Q: What is the target?

A: A response regulator from a Deltaproteobacteria bacterium, possibly just one domain of it.

Q: Here is its sequence: MASASAGILCALTRSMSNTAKKILIADSNETSRQSLRAFINGLGHEVFEAATGPEVIDRASSIHPDLIMMDLILPGMNGDEATARLKRNMSTRNIPVVINTGWTTACNVEERADRALNAGAAEILYRPFYFPMLRDVLRSYLLA

And the starting nanobody: EVQLVESGGGLVQAGGSLRLSCVASGITLSGKFLAWYRQPPGNERDWVATIHKGRTRYADSVKGRFTVSRDNAKNTLYLQMNSLEPEDTATYYCWDQKNRIWGQGTLVTVSS

In silico complex, binder last:
């Protein structure tokens, strides 16, 4: 009993401490969120969702995710301002923020991306993703 | 059209050094998310290094031996590879994330 229990506990402890993280994703498009959730779940992480900028702020504070992946353009508050607010708040400022966006000249995407980086975003990624690259980027920020 | 052209590959003995270049045309590389990948013979492309806004990141297998840098005046991305090992043998590609384009690749062969 003792040796079998110790072996099982060791395996469970290693599995529970390995790789599983909490990731908050924010995108107003439900289909895009579902696709990203499925990909991130496949990497072994728990996904939480938001559809608006204010929702990102609220959920970051309540969930304390290990990483936020957020669309640059969101209802209610765009990702550049949401990043600035997250980084000014002591309870959320240490959460890495990865901004994602479509490539377009509309909505001043480049200027907003620059503002997000200056506000403390960790990365700007452009859709559609090369998913092996997305895996590597997420891994690099989740290992810290 | 946007183009990335790698160069600087070749045959080198283990322990040696090479510097790879990736010259861009049709875009400026300043401030962009750029990466080096490598494809060993018979394998998938593996991530090597990333540079974005002056921040650099490296795969564990190359940390301390490889350095990625950018020369904005020459619109060129570099990969300085030191202390090369036979396991570094691969075709090396630069990648521009925003435009989703790859270069043609440059072959590095490290002999033991």
């Amino acid at each position: 009993m003792a040796s079998a229990s110790a072996g099982i506990l060791c395996a469970l402890t290693r599995s529970m401490s390995n790789t599983a993280k909490k990731i908050l994703i924010a995108d107003s498009n439900e289909t895009s969120r579902q696709s990203l959730r499925a990909f991130i779940n496949g990497l072994g992480h728990e996904v939480f969702e938001a559809a608006t900028g204010p929702e990102v702020i609220d959920r970051a504070s309540s969930i304390h995710p290990d990483l936020i992946m957020m669309d640059l353009i969101l209802p209610g508050m765009n990702g550049d301002e949401a990043t600035a607010r997250l980084k000014r708040n002591m309870s959320t400022r240490n959460i890495p923020v990865v901004i994602n966006t479509g490539w377009t000249t509309a909505c001043n995407v480049e200027e907003r991306a620059d503002r997000a980086l200056n506000a403390g975003a960790a990365e700007i990624l452009y859709r559609p993703f090369y998913f092996p690259m997305l895996r590597d980027v997420l891994r690099s920020y989740l290992l810290a | 059209e946007v183009q990335l052209v790698e160069s600087g590959g070749g045959l080198v003995q283990a322990g040696g050094s090479l510097r790879l270049s990736c010259v861009a045309s049709g875009i400026t590389l300043s401030g962009k998310f750029l990466a080096w990948y490598r494809q060993p013979p018979g394998n998938e492309r593996d991530w090597v290094a990333t540079i974005h806004k002056g921040r650099t990141r490296y795969a564990d297998s190359v940390k301390g031996r490889f350095t990625v840098s950018r020369d904005n005046a020459k619109n060129t991305l570099y990969l300085q590879m030191n202390s090369l090992e036979p396991e570094d043998t691969a075709t090396y590609y630069c990648w521009d994330q925003k435009n989703r384009i790859w270069g043609q690749g440059t072959l590095v062969t490290v002999s033991s």

Where is the site?

A: Toward the target's C-terminus, across helices, a strand and adjoining loops. Numbering runs sequentially along each chain, without an antibody scheme. Every structure and binding effect here is computed, not measured.

Q: Does R55K, in the binder's CDR2, weaken or strengthen the association?

A: It is predicted to weaken it. Neither the start nor this variant has a reliable pose, so contacts cannot say why.

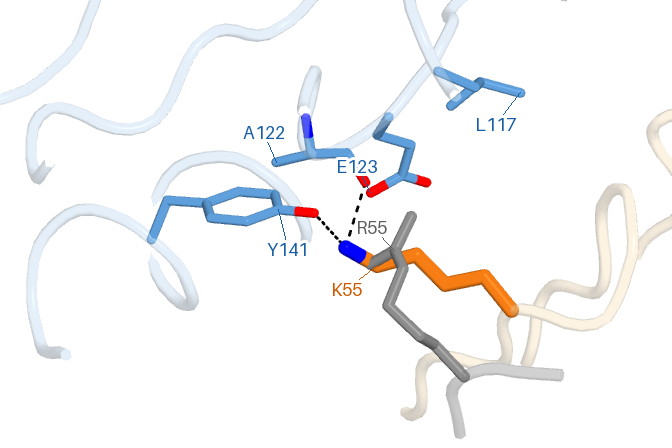
R55K by target Leu117, Ala122, Glu123 and Tyr141, with the old side chain gray, the new orange and the target blue. Here and below, any dashes link polar atoms that lie close in one sampled model; only those that persist from model to model count as bonds in the text.

Q: With R55G, would the binder hold on more firmly?

A: No, less firmly, by prediction. Glycine removes the side chain and frees the backbone, but the placement stays too uncertain to blame either.

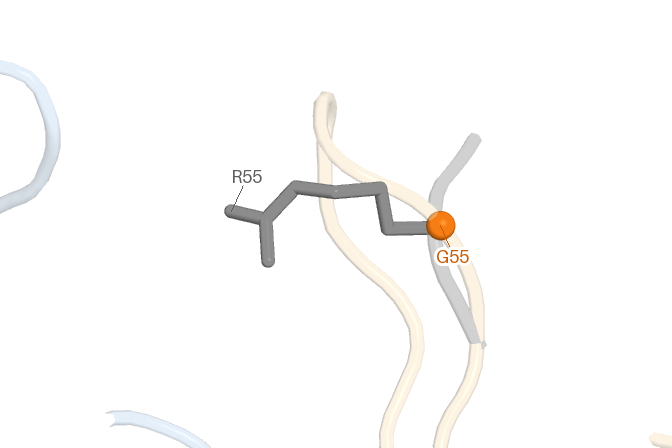
R55G, with the old binder laid onto the new pose and no target residue close enough to draw.

Q: Before I order K53E, also in CDR2, does it hurt binding?

A: Yes, predicted binding suffers. The charge reverses, though no dependable pose shows why that matters.

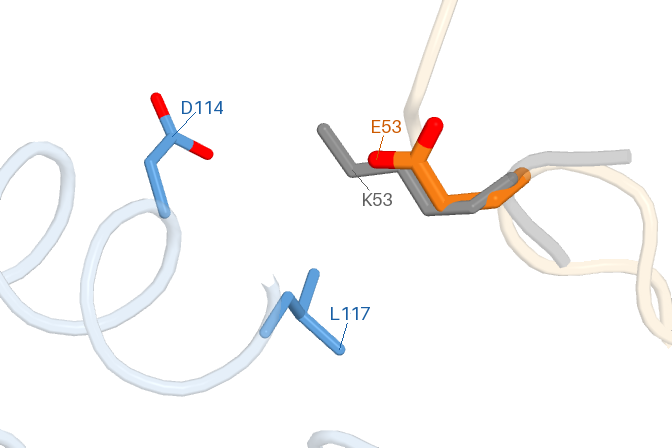
K53E near target Asp114 and Leu117.

Q: How would K98S, in CDR3, change the interaction?

A: It would be expected to weaken it. Small, neutral serine leaves the pose unsettled, and the start remains the running best.

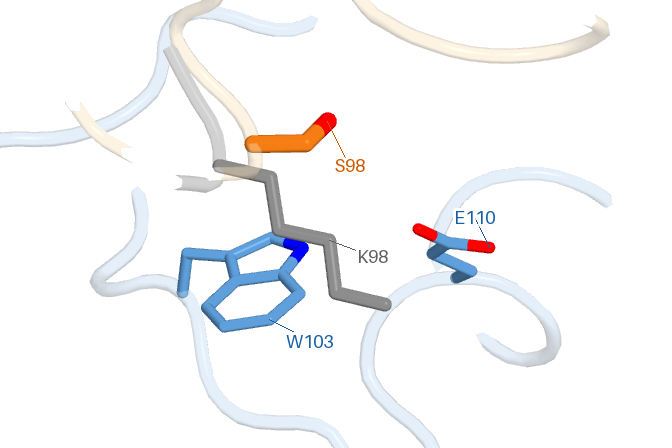
K98S near target Trp103 and Glu110, with the old binder laid onto the new pose.

Q: Does K98Q tend to improve or spoil binding?

A: It improves predicted binding and is carried forward. A credible pose appears, with binder Gln98 against target Trp103 and Tyr126. Since serine falls short, losing the charge is not enough; glutamine's reach probably matters too.

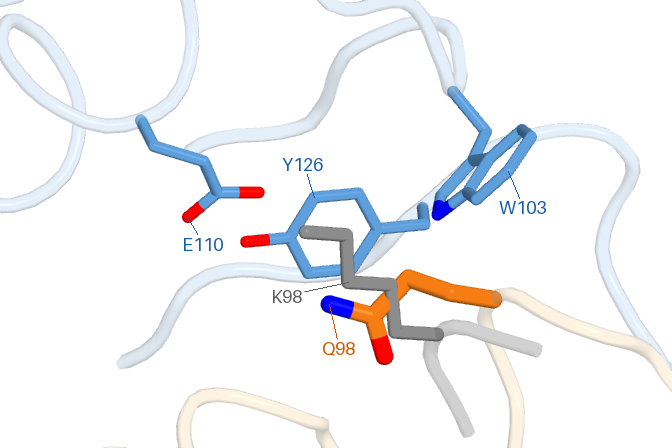
K98Q near target Trp103, Glu110 and Tyr126.

Q: Is F33V, in CDR1, stronger or weaker than the running best?

A: Neither, about on par in the prediction, and it is not kept. Binder Phe33 lies against target Glu123, Leu125, Tyr126 and Met133, while valine reaches only Tyr126. That broad packing apparently adds little.

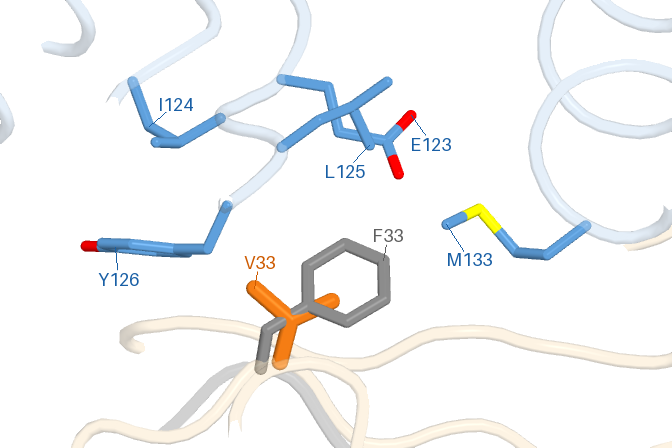
F33V beside target Glu123 to Tyr126 and Met133.

Q: Does F33H weaken or strengthen the association?

A: It is predicted to strengthen it, and joins K98Q. Binder His33 still touches target Leu125 and hydrogen-bonds to Glu123, as neither phenylalanine's nor valine's side chain can, which may explain the gain. Elsewhere, binder Glu44 forms a salt bridge with target Arg135 and binder Trp47 meets target Ser140, while binder Arg55 loses a hydrogen bond to target Ala121's backbone.

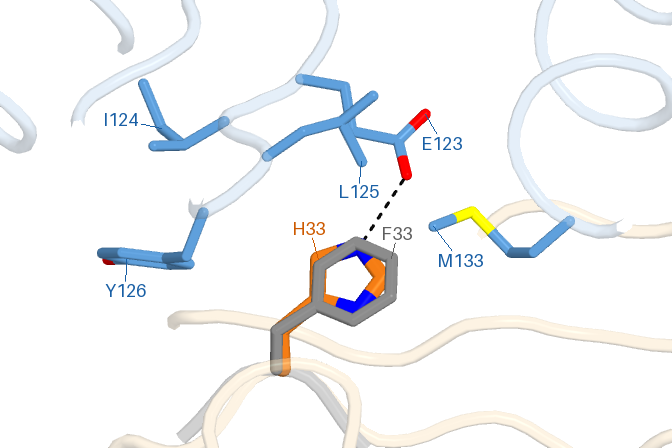
F33H beside target Glu123 to Tyr126 and Met133.

Q: With H52T, in CDR2, would the binder hold on more firmly?

A: No, far less firmly, as modelled. Binder His52 rests against target Ile124 and Tyr126 and hydrogen-bonds to the latter. Threonine, probably too short, makes no lasting contact. The pose shifts, and binder His33 loses its bond to target Glu123.

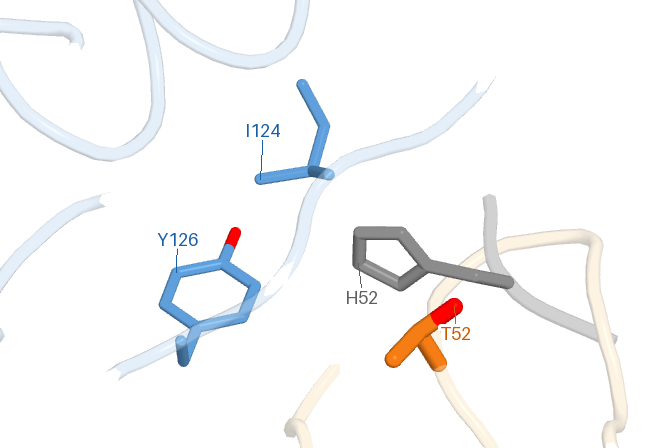
H52T near target Ile124 and Tyr126.

Q: Does R57F, in the same loop, hurt binding?

A: Yes, predicted binding suffers greatly. Binder Arg57 forms a salt bridge with target Glu123, hydrogen-bonds to Ser140 and Tyr141, and leans on Tyr141. Phenylalanine cannot supply those polar links, which may be why no reliable pose remains.

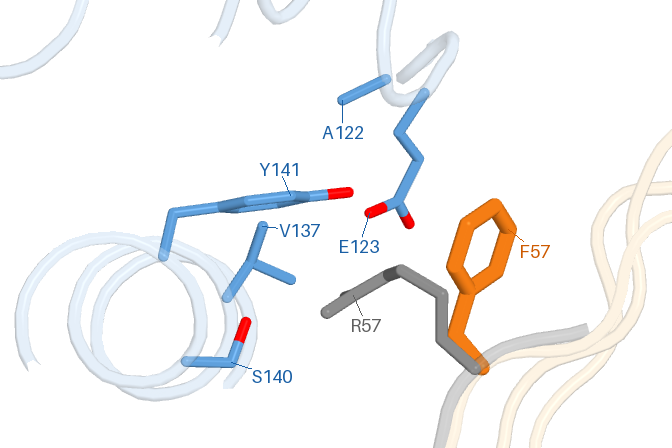
R57F laid onto the earlier design's pose, near target Glu123, Ser140 and Tyr141.

Q: How would R55D change the interaction?

A: It would be expected to weaken it sharply. Binder Arg55 touches target Leu117 and hydrogen-bonds to Asn118; with aspartate, the pose becomes uncertain. Lysine and glycine also fall behind, so arginine's reach and hydrogen-bonding tip may matter beyond its charge.

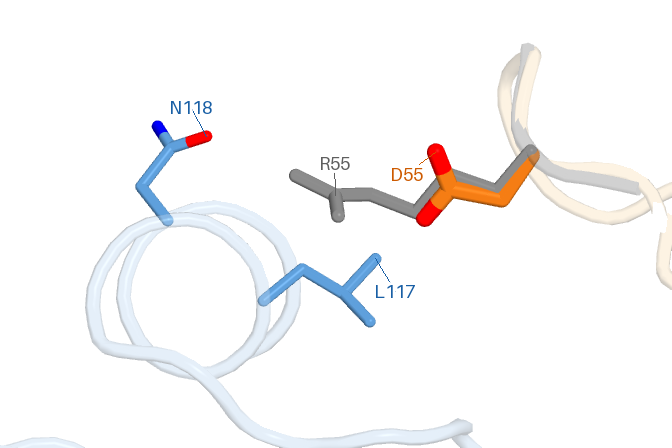
R55D laid onto the earlier design's pose, near target Leu117 and Asn118.

Q: Does R57N tend to improve or spoil binding?

A: It badly spoils predicted binding, again leaving no dependable pose. Asparagine is polar but short and neutral, and presumably cannot replace binder Arg57's links to target Glu123, Ser140 and Tyr141.

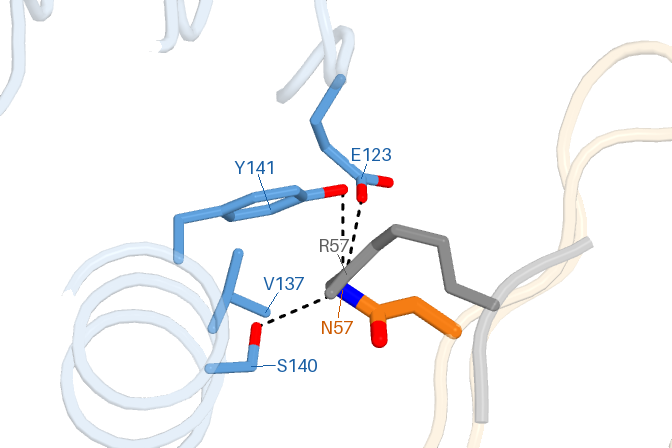
R57N near target Glu123, Val137, Ser140 and Tyr141.

Q: Is T50R, in CDR2, stronger or weaker than the running best?

A: Much stronger by prediction, so it joins K98Q/F33H. Binder Thr50 only grazes target Glu123. Arginine forms a salt bridge with it, lies against Val137 and hydrogen-bonds to Ser140, suggesting that a long, positive side chain suits this spot. Binder Tyr37 also meets target Tyr130 and binder Arg55 regains its backbone bond, although some contacts go, including binder Glu44's salt bridge.

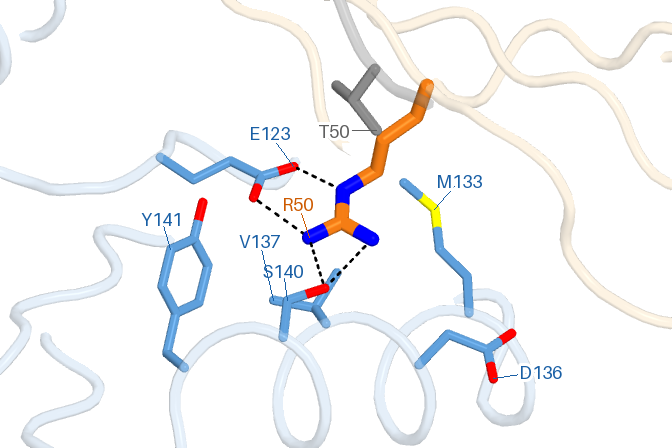
T50R near target Glu123, Val137 and Ser140.

Q: Does R50S weaken or strengthen the association?

A: It is predicted to weaken it greatly. Serine, like threonine, hardly reaches target Glu123. Binder Arg57 resumes its bonds to target Glu123 and Ser140, so the two arginines seem to share a role that position 50 fills better.

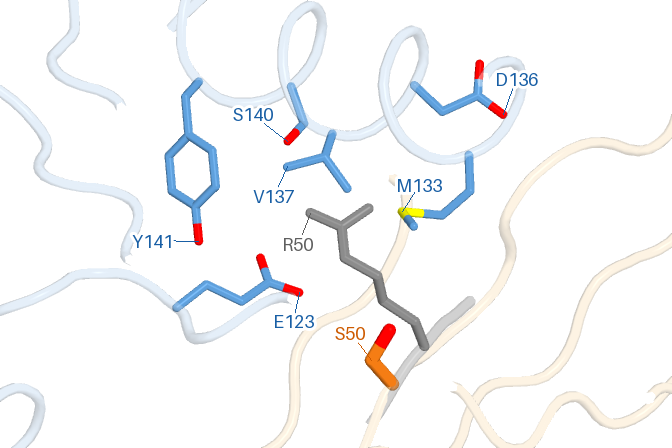
R50S near target Glu123, Val137 and Ser140.

Q: With Q97L, in CDR3, would the binder hold on more firmly?

A: No, far less firmly, as modelled. Binder Gln97 hydrogen-bonds to target Tyr126's backbone and nestles against Tyr126 and Met133. Leucine retains only Met133, and binder His52 also loses its bond to Tyr126. The amide probably anchors this region in a way a hydrocarbon cannot.

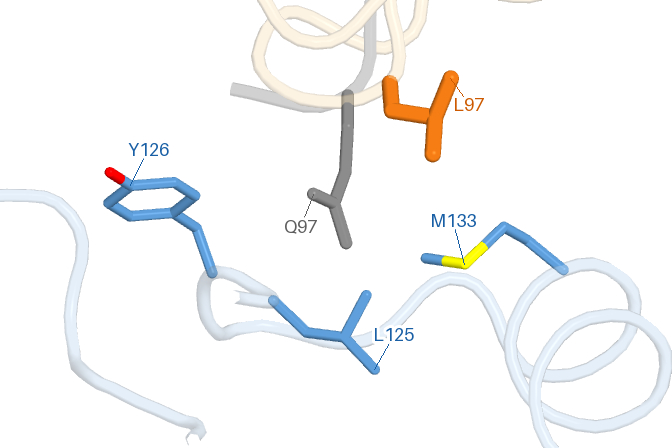
Q97L near target Leu125, Tyr126 and Met133.

Q: Does R100N, also in CDR3, hurt binding?

A: No, it is essentially neutral in the prediction, and is not kept. Binder Arg100 touches target Pro128, whereas asparagine has no steady partner. That contact may be minor, or offset by a new hydrogen bond from binder Gln98 to target Glu110.

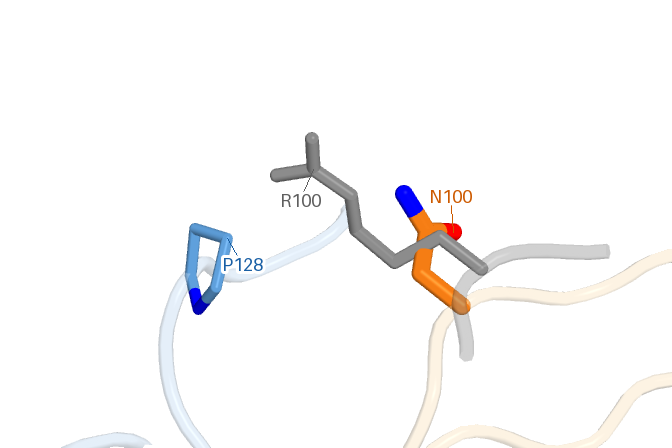
R100N near target Pro128.

Q: How would Q98R change the interaction?

A: It would be expected to weaken it. Arginine keeps glutamine's contacts with target Trp103 and Tyr126 and adds a salt bridge to Glu110, so the contacts do not explain the loss. Lysine also trails glutamine, hinting that positive charge is unwelcome here.

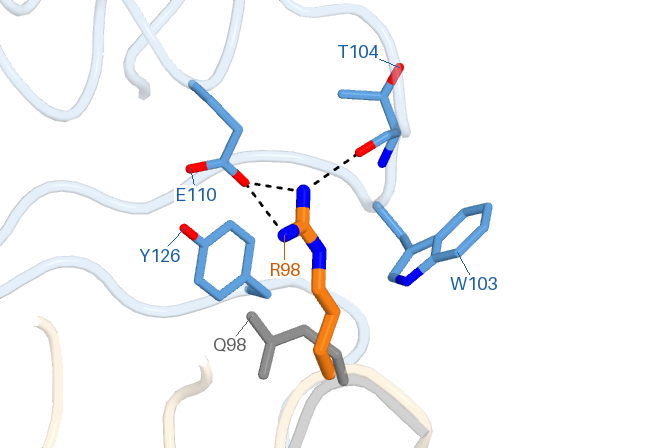
Q98R near target Trp103, Thr104, Glu110 and Tyr126.

Q: Does R57Q tend to improve or spoil binding?

A: It seems to do neither in the prediction, so arginine stays. Binder Arg57 now only touches and hydrogen-bonds to target Tyr141, and glutamine does both. Phenylalanine and asparagine were judged before binder Arg50 took over target Glu123, so this tolerance may reflect Arg50 as much as glutamine itself.

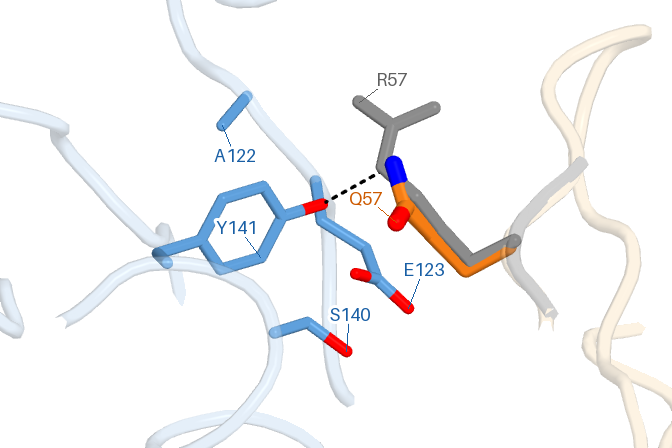
R57Q near target Ala122, Glu123, Ser140 and Tyr141.

Q: Which design is best overall?

A: F33H/T50R/K98Q, with a confidently modelled interface and far better predicted binding than the start: EVQLVESGGGLVQAGGSLRLSCVASGITLSGKHLAWYRQPPGNERDWVARIHKGRTRYADSVKGRFTVSRDNAKNTLYLQMNSLEPEDTATYYCWDQQNRIWGQGTLVTVSS

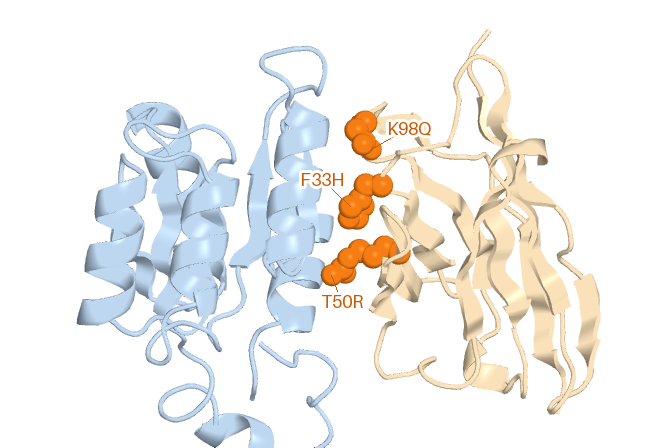
The final complex, target pale blue and binder pale orange, with F33H/T50R/K98Q as orange spheres.

Q: What does this target want from a binder?

A: The predictions favor polar side chains that reach the target's strand from Glu123 to Tyr126. Binder Arg50 and His33 engage target Glu123, while binder His52 and Gln97 hydrogen-bond to target Tyr126. Neutral Gln98 suits the surface of target Trp103 and Tyr126.

They also favor keeping binder Arg55, by target Leu117 and Ala121, and Lys53, which in the final model pairs with target Glu110 and Asp114. Binder Tyr37, Trp95 and Trp102 gather around target Tyr130, though no substitution tests them. Position 100 accepts asparagine, and 57 accepts glutamine with Arg50 present.

The predictions argue against short side chains at binder positions 50 and 52, acids at 53 and 55, leucine at 97, and lysine, arginine or serine at 98. Without Arg50, they also disfavor phenylalanine or asparagine at 57.